Interviewer: The target is the N-terminal SAM-like domain of a phage integrase from Eubacteriales.

Target sequence: MYLEDLYSEFLEYMKSEKDASKLTIEAYKRDFNISLDFLAINKIEPNLSNMRTPIIRKYIYYMNSVKKYTSTTLCRRINSLRSFFKFVLSQEYIDKNPMNPITTP

Starting nanobody, numbered sequentially along the chain: QVQLQESGGGLVQAGGSLRLSCAASGISVSGNNLAWYRQTPGKQRERIAIITRLGELDYVDSVKGRFTISRDDAKNTMYLQMNSLIPEDTAVYYCNLQYRGTSLSADFWGRGTQVTVSS

Modelled complex:
Amino acid sequence: MYLEDLYSEFLEYMKSEKDASKLTIEAYKRDFNISLDFLAINKIEPNLSNMRTPIIRKYIYYMNSVKKYTSTTLCRRINSLRSFFKFVLSQEYIDKNPMNPITTP
Amino acid sequence: QVQLQESGGGLVQAGGSLRLSCAASGISVSGNNLAWYRQTPGKQRERIAIITRLGELDYVDSVKGRFTISRDDAKNTMYLQMNSLIPEDTAVYYCNLQYRGTSLSADFWGRGTQVTVSS
């Protein structure tokens, strides 16, 4: 399953089930595109099977140490990623949430 | 049909410069990942530079500070500026566009252009 397809489904869920604002949807799109840049730089195919905890830790390191985002921005982007995987888990596309071992800084 | 066409290769003296161009048709360079690869005989094609859809840049260590990848969305073209060339840069250079969209994931490649750096 490609992440772009899943994220499109997630955004439709956020719009229809959660009544998310246009601003929230645009922020989530921006957050997702940054994760795709990380995957492209690291030669990682953007599919669900690659989104395991070690890769997610590398992405958090990238945001914190390479991009040097503020802690507020970092926490916001980690939380949008938690929302995405909560949705993916709820749809039974995965058995375990890869975000579970990860603490928000 | 998607086509990528490289130009700007050739023979150059060590210490010289070249600018490679890659013109795209049938697909936009905007919104996609764009990369340059090179290949020497007997070796696998290696990615030497990437500009991501959001404009993030990455280079292999051997070209950092000497090569610059860029794009011109209005001309639907990507570039590789190559400065301070050395004989080890001799290779066939390929442009690459990575499309990672909904229901489709594809890489598009140019035919390659020879760069030869003489001492």
């Amino acid at each position: 399953m490609y992440l772009e397809d899943l994220y499109s489904e997630f955004l439709e869920y956020m719009k229809s089930e959660k009544d998310a604002s246009k601003l929230t949807i645009e922020a989530y799109k921006r957050d997702f595109n940054i994760s795709l840049d990380f995957l492209a730089i690291n030669k990682i195919e953007p599919n669900l099977s690659n989104m395991r905890t070690p890769i997610i830790r590398k992405y958090i390191y990238y945001m914190n140490s390479v991009k040097k985002y503020t802690s507020t921005t970092l926490c916001r982007r980690i939380n949008s990623l938690r929302s995405f995987f909560k949705f993916v888990l709820s749809q039974e596309y995965i058995d375990k949430n890869p975000m579970n071992p990860i603490t928000t800084p | 049909q998607v086509q990528l066409q490289e130009s700007g290769g050739g023979l150059v003296q060590a210490g010289g410069s070249l600018r490679l161009s890659c013109a795209a048709s049938g697909i936009s360079v905007s919104g996609n990942n764009l990369a340059w690869y090179r290949q020497t005989p007997g070796k696998q094609r290696e990615r030497i530079a990437i500009i991501t859809r959001l404009g993030e840049l990455d280079y292999v260590d051997s070209v950092k500070g000497r090569f610059t990848i860029s794009r011109d969305d209005a001309k639907n073209t990507m570039y590789l500026q190559m400065n301070s060339l050395i004989p080890e840069d001799t290779a066939v250079y390929y442009c690459n566009l990575q499309y990672r969209g909904t229901s489709l994931s594809a890489d598009f490649w140019g035919r390659g252009t020879q760069v030869t750096v003489s001492s």

Designer: All structures and binding changes here are computed predictions, with nothing measured in the lab.

Interviewer: What does Leu54Thr do in the binder's CDR2?

Designer: It is predicted to be neutral. Leu54 lies against the target's Asn33, Ile34 and Asp37. Threonine gives up Ile34 but hydrogen-bonds to Asp37, which the binder's Glu56 now also touches. The changes may cancel out, and the parent stays.

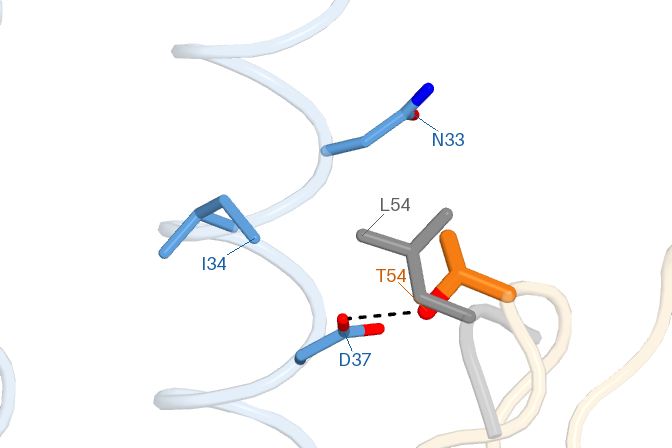
Leu54Thr beside target Asn33, Ile34 and Asp37, with the old side chain gray, the new one orange and target residues blue. The close-ups each come from a single predicted structure, whose polar contacts are dashed; only those that persist from model to model count as bonds in the text.

Interviewer: And Arg53Met in CDR2 with Gly101Asp in CDR3?

Designer: A large predicted loss. In the parent, Arg53 forms a salt bridge with the target's Glu4, which Gly101 only grazes. The mutant has no reliable placement. Removing a positive charge and adding a negative one near Glu4 could both hurt, but their effects can't be separated here.

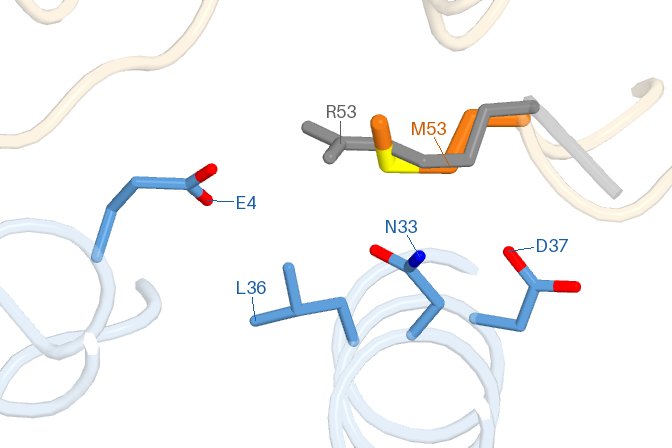
Arg53Met, overlaid on the parent's pose, with target Glu4, Asn33, Leu36 and Asp37.

Interviewer: How does Asp58Lys fare?

Designer: It scores far below the parent. Asp58, in CDR2, rests against the target's Ile41, and with lysine the binding mode becomes uncertain. Greater length or reversed charge may be responsible, though that contact alone doesn't explain it.

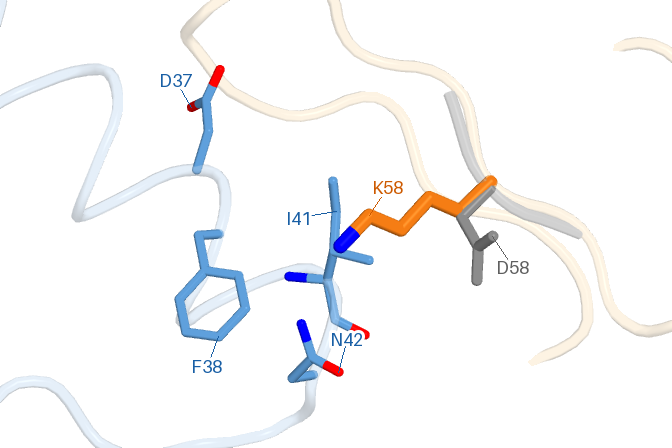
Asp58Lys, overlaid on the parent's pose, with target Asp37, Phe38, Ile41 and Asn42.

Interviewer: What about Glu56Gln, also in CDR2?

Designer: That is predicted to be deleterious. Glu56 makes a salt bridge with the target's Lys67. Glutamine hydrogen-bonds to that lysine and touches target Asp37, but is uncharged. Since the side chains are similar in size, the charge probably matters.

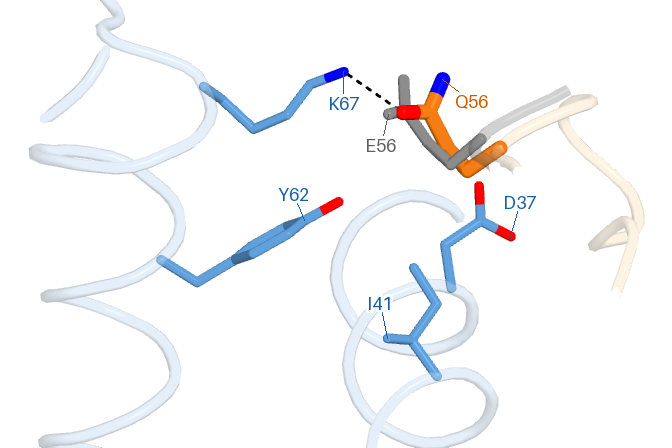
Glu56Gln with target Asp37, Ile41, Tyr62 and Lys67.

Interviewer: And next door, Gly55Asp?

Designer: A predicted loss. Gly55 just brushes the target's Asp37, and aspartate finds no consistent partner. The contacts say little, but the loop may need glycine's backbone freedom, or the new charge may be unwelcome near an acidic surface.

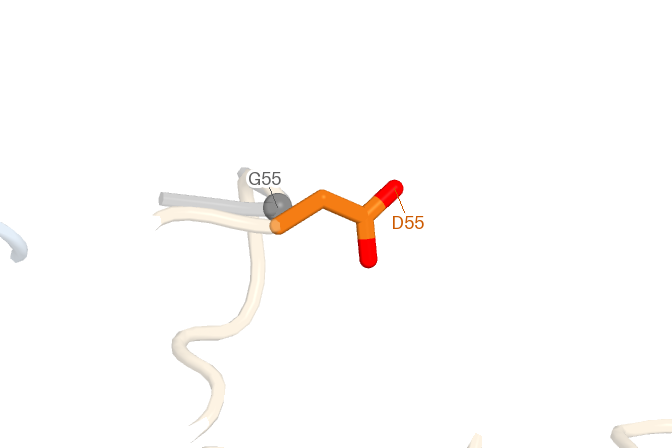
Gly55Asp, with no target residue near enough to be drawn.

Interviewer: What happens with Asn33Pro in the binder's CDR1?

Designer: It is predicted to be beneficial and becomes the parent. The asparagine only skims target Asp37 and Ala40, whereas proline settles against Ala40. In CDR2, Arg53 gains contact with the target's own Asn33, and the backbones of Arg53 and Leu54 hydrogen-bond to target Asp37. The rigid ring may help seat the neighboring loop.

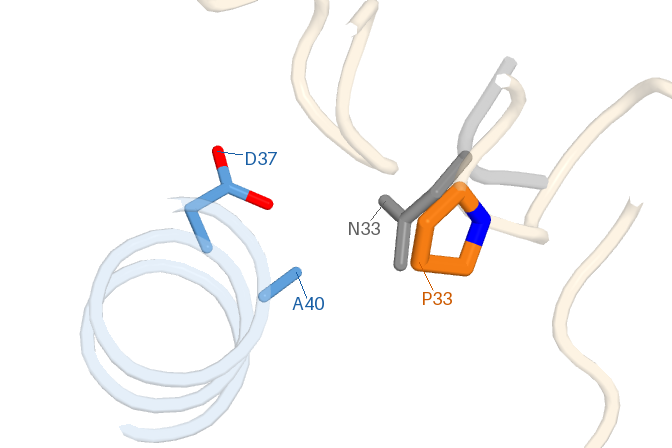
The binder's Asn33Pro with target Asp37 and Ala40.

Interviewer: With proline in place, what does Thr52Arg do?

Designer: It scores far below the parent. Thr52, in CDR2, hydrogen-bonds to the target's Asp37 and fits against both Asp37 and Ile41. Arginine could pair with aspartate in principle, yet no credible complex emerges, perhaps because there is too little room.

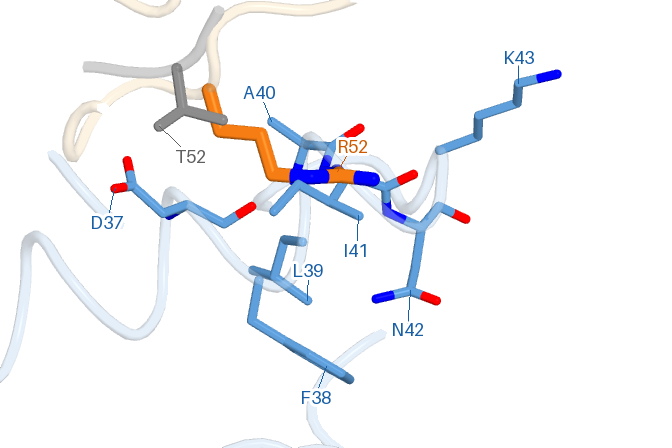
Thr52Arg, overlaid on the parent's pose, with the target stretch from Asp37 to Lys43.

Interviewer: How about Thr52His together with Leu54Phe?

Designer: The pair is predicted to be strongly deleterious. Both original residues contact and hydrogen-bond to the target's Asp37, Leu54 through its backbone. With rings in their place, the docking is unresolved. Crowding against the target helix is plausible, but neither swap can be singled out.

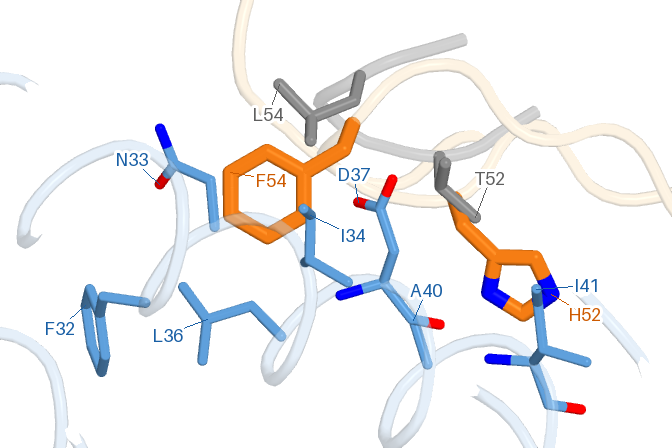
Thr52His and Leu54Phe, overlaid on the parent's pose, with target residues including Asn33, Ile34, Asp37 and Ile41.

Interviewer: What does Ile50Phe give?

Designer: A large predicted loss. Ile50, at the start of CDR2, makes a nonpolar contact with the target's Ala40. Phenylalanine is also hydrophobic, but the mutant can't be placed with confidence, suggesting that the broad ring fits poorly.

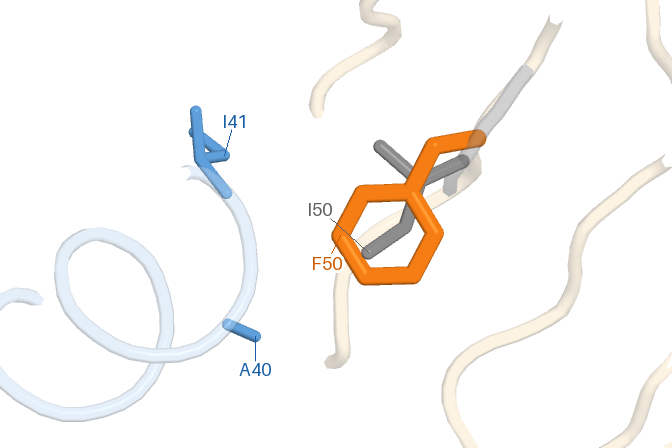
Ile50Phe with target Ala40 and Ile41.

Interviewer: And a smaller residue, Ile50Ser?

Designer: This also falls far below the parent, with no dependable pose. Serine is short and polar, so it presumably can't replace isoleucine's cover over target Ala40. Together with phenylalanine, that suggests a need for a particular nonpolar shape.

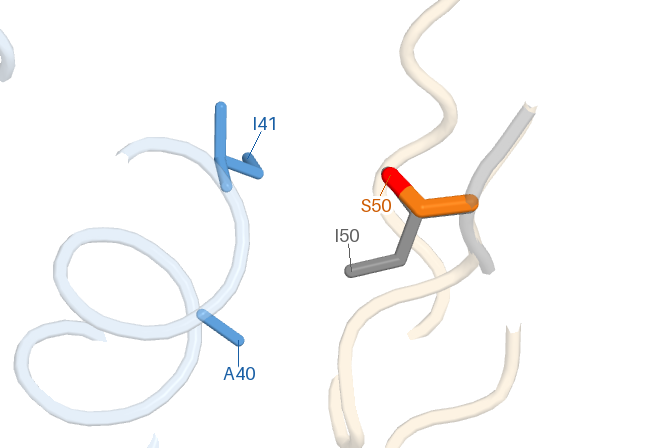
Ile50Ser, overlaid on the parent's pose, with target Ala40 and Ile41.

Interviewer: What if Thr52Arg is combined with Leu54Arg?

Designer: The predicted loss is large. The parent's close fit around target Asp37 gives way to an uncertain arrangement, despite the complementary charge. Thr52Arg does that by itself, so this mutant says little about Leu54Arg.

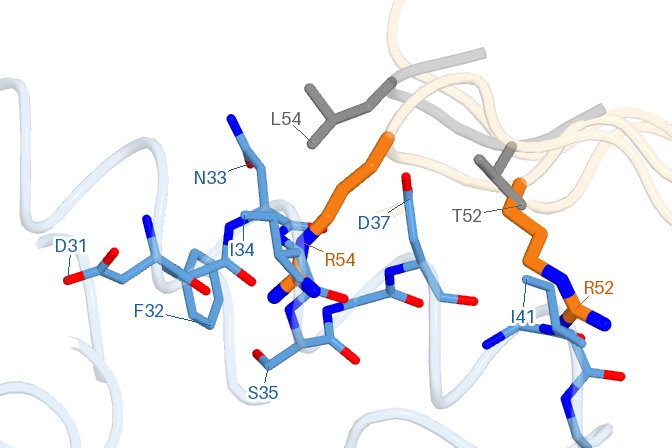
Thr52Arg and Leu54Arg, overlaid on the parent's pose, with target residues including Asn33, Ile34, Asp37 and Ile41.

Interviewer: Over in CDR3, what about Thr102Glu?

Designer: It is predicted to be neutral, so the parent stays. Thr102 touches and hydrogen-bonds to the target's Asp5. Glutamate makes a hydrogen bond to Asp5 through its backbone, which may be why the side chain can change at little cost.

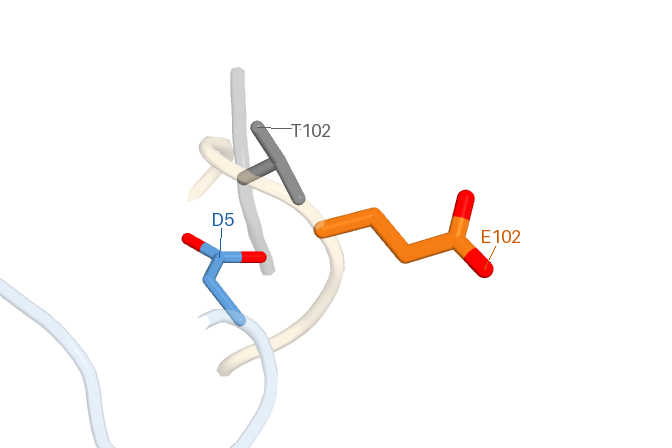
Thr102Glu with target Asp5.

Interviewer: How does Arg53Gln do?

Designer: It is predicted to be strongly deleterious. Arg53 has a salt bridge to target Glu4 and hydrogen bonds to target Asn33 and Asp37, the latter through its backbone. Glutamine merely grazes Asn33, Leu36 and Asp37. CDR3 loosens too: Arg100 loses target Tyr2 and its salt bridge with Glu45, and Thr102 loses its hydrogen bond to Asp5. Arginine's reach and charge seem to steady the wider interface.

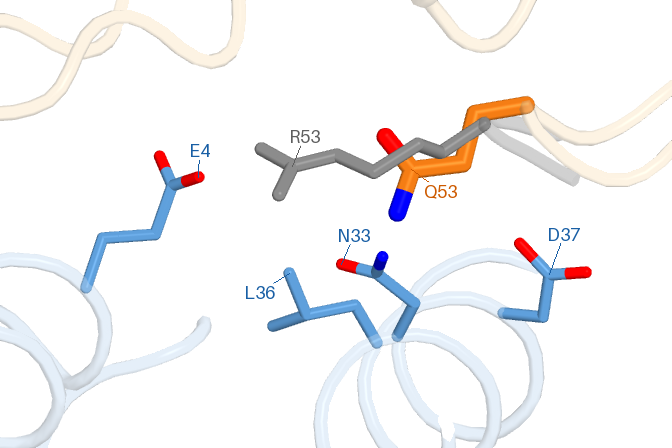
Arg53Gln with target Glu4, Asn33, Leu36 and Asp37.

Interviewer: And Ile50Leu with Arg53Trp?

Designer: They score far below the parent, and no trustworthy pose remains. Tryptophan can't reproduce the salt bridge to target Glu4, which could be enough, given the glutamine result. Leucine might also sit differently on target Ala40, but its own effect is unknown.

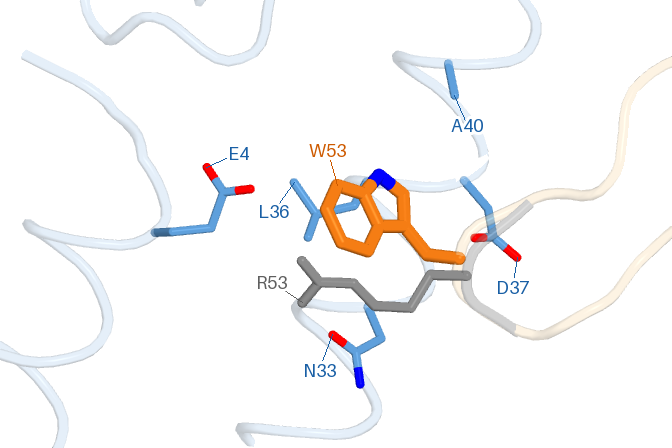
Arg53Trp with target Glu4, Asn33, Leu36, Asp37 and Ala40.

Interviewer: What comes of Thr52Glu?

Designer: A large predicted loss, without a settled binding mode. It replaces the hydroxyl that bonds to target Asp37 with a longer, like-charged side chain. Repulsion may contribute, but arginine fares badly too, so the shared problem is probably outgrowing threonine's space.

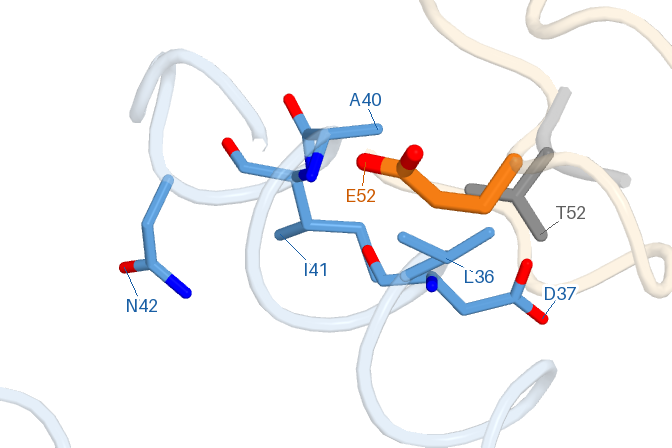
Thr52Glu, overlaid on the parent's pose, with target Leu36, Asp37, Ala40, Ile41 and Asn42.

Interviewer: Back in CDR1, what about Pro33Leu?

Designer: It scores far below the parent. Leucine still touches target Ala40, but Arg53 loses its hold on the target's Asn33, and Thr102 its hydrogen bond to target Asp5. Proline's value therefore seems to lie in its compact, rigid shape more than in hydrophobic contact alone.

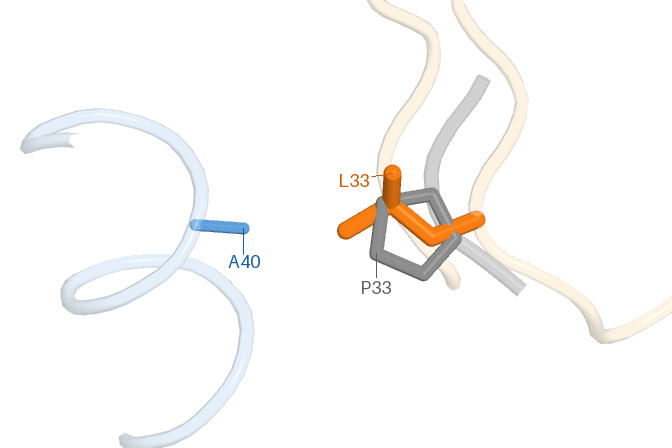
Pro33Leu with target Ala40.

Interviewer: And Ile50Asn?

Designer: That is predicted to be strongly deleterious. Asparagine is nearer isoleucine's size than serine is, but it puts a polar amide where the target offers Ala40's methyl group, and the complex is again poorly defined. Both shape and nonpolar character appear to count.

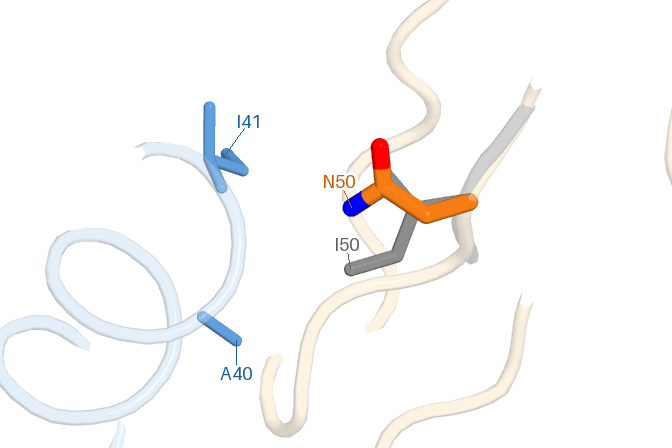
Ile50Asn, overlaid on the parent's pose, with target Ala40 and Ile41.

Interviewer: What does Leu54Thr do now that the parent has Pro33?

Designer: This time it is a predicted gain, and it is carried forward. Threonine again trades contact with target Ile34 for a side-chain hydrogen bond to Asp37. It keeps this position's backbone bond to Asp37, though Arg53 loses its own. Proline may position the loop so that the hydroxyl is worth more, which makes a neutral swap worth revisiting when its surroundings change.

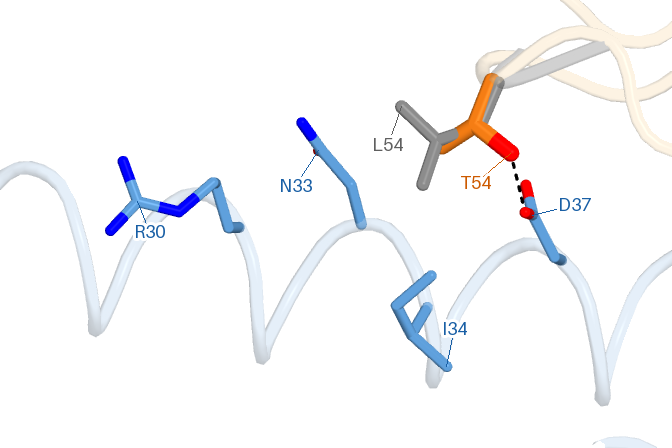
Leu54Thr with target Arg30, Asn33, Ile34 and Asp37.

Interviewer: How about Gly101Tyr with Ser105Ala in CDR3?

Designer: The pair scores above the parent and is kept. Gly101 hardly reaches target Tyr2 and Asp5, while tyrosine lies against Glu4. Ala105 keeps serine's contact with target Tyr2 but loses the hydrogen bond. Arg100 also closes in on target Glu45, and Thr102 gains a hydrogen bond to Tyr2's backbone. The loop seems to fit more snugly, though neither swap can take the credit alone.

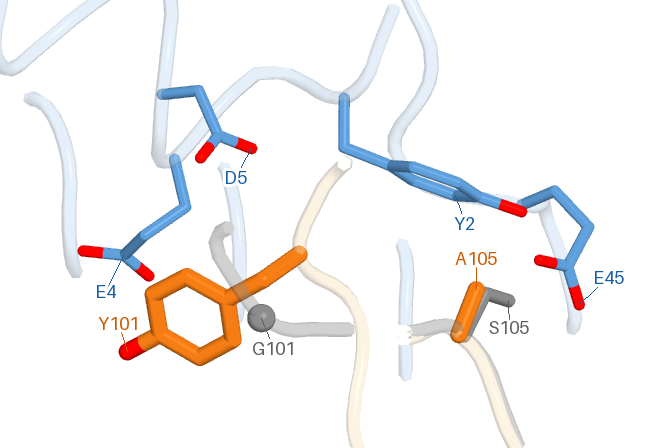
Gly101Tyr and Ser105Ala with target Tyr2, Glu4, Asp5 and Glu45.

Interviewer: Which design comes out best overall?

Designer: The one carrying Asn33Pro, Leu54Thr, Gly101Tyr and Ser105Ala. It scores far above the start, with a confidently predicted interface.

Its sequence: QVQLQESGGGLVQAGGSLRLSCAASGISVSGNPLAWYRQTPGKQRERIAIITRTGELDYVDSVKGRFTISRDDAKNTMYLQMNSLIPEDTAVYYCNLQYRYTSLAADFWGRGTQVTVSS

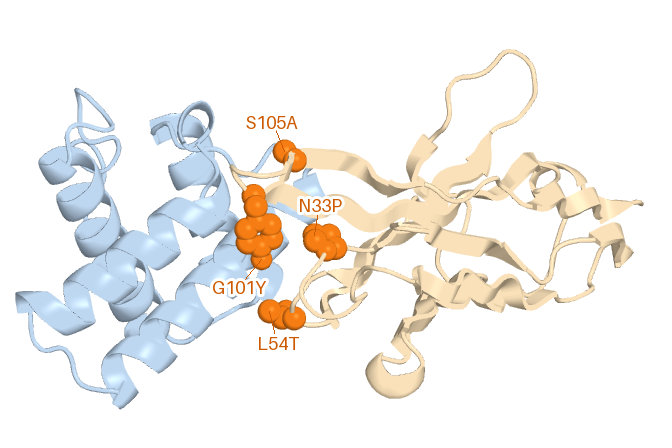
The final complex, with the target pale blue, the binder pale orange and side chains that differ from the start as orange spheres.

Interviewer: So what does this target want from a binder?

Designer: The predictions favor a close fit to the target helix bearing Asn33, Asp37, Ala40 and Ile41. On the binder, that means small hydrogen-bonding threonines at 52 and 54 for Asp37, isoleucine at 50 over Ala40 and Ile41, and proline at 33 against Ala40. Around that core, they favor Arg53 paired with target Glu4 and Glu56 with target Lys67, along with keeping Gly55 and Asp58.

In CDR3, Tyr101 and Ala105 are favored together, meeting target Glu4 and Tyr2, while position 102 tolerates glutamate. The binder's Arg100 pairs with target Glu45, and framework Arg47 bonds to the backbone of target Ala40 and Ile41, though neither is tested by a swap.

The predictions argue against larger residues at 52, polar or aromatic ones at 50, leucine at 33, aspartate at 55, lysine at 58, and removing the charge at 53 or 56. An opposite charge alone is not enough where the side chain seems not to fit.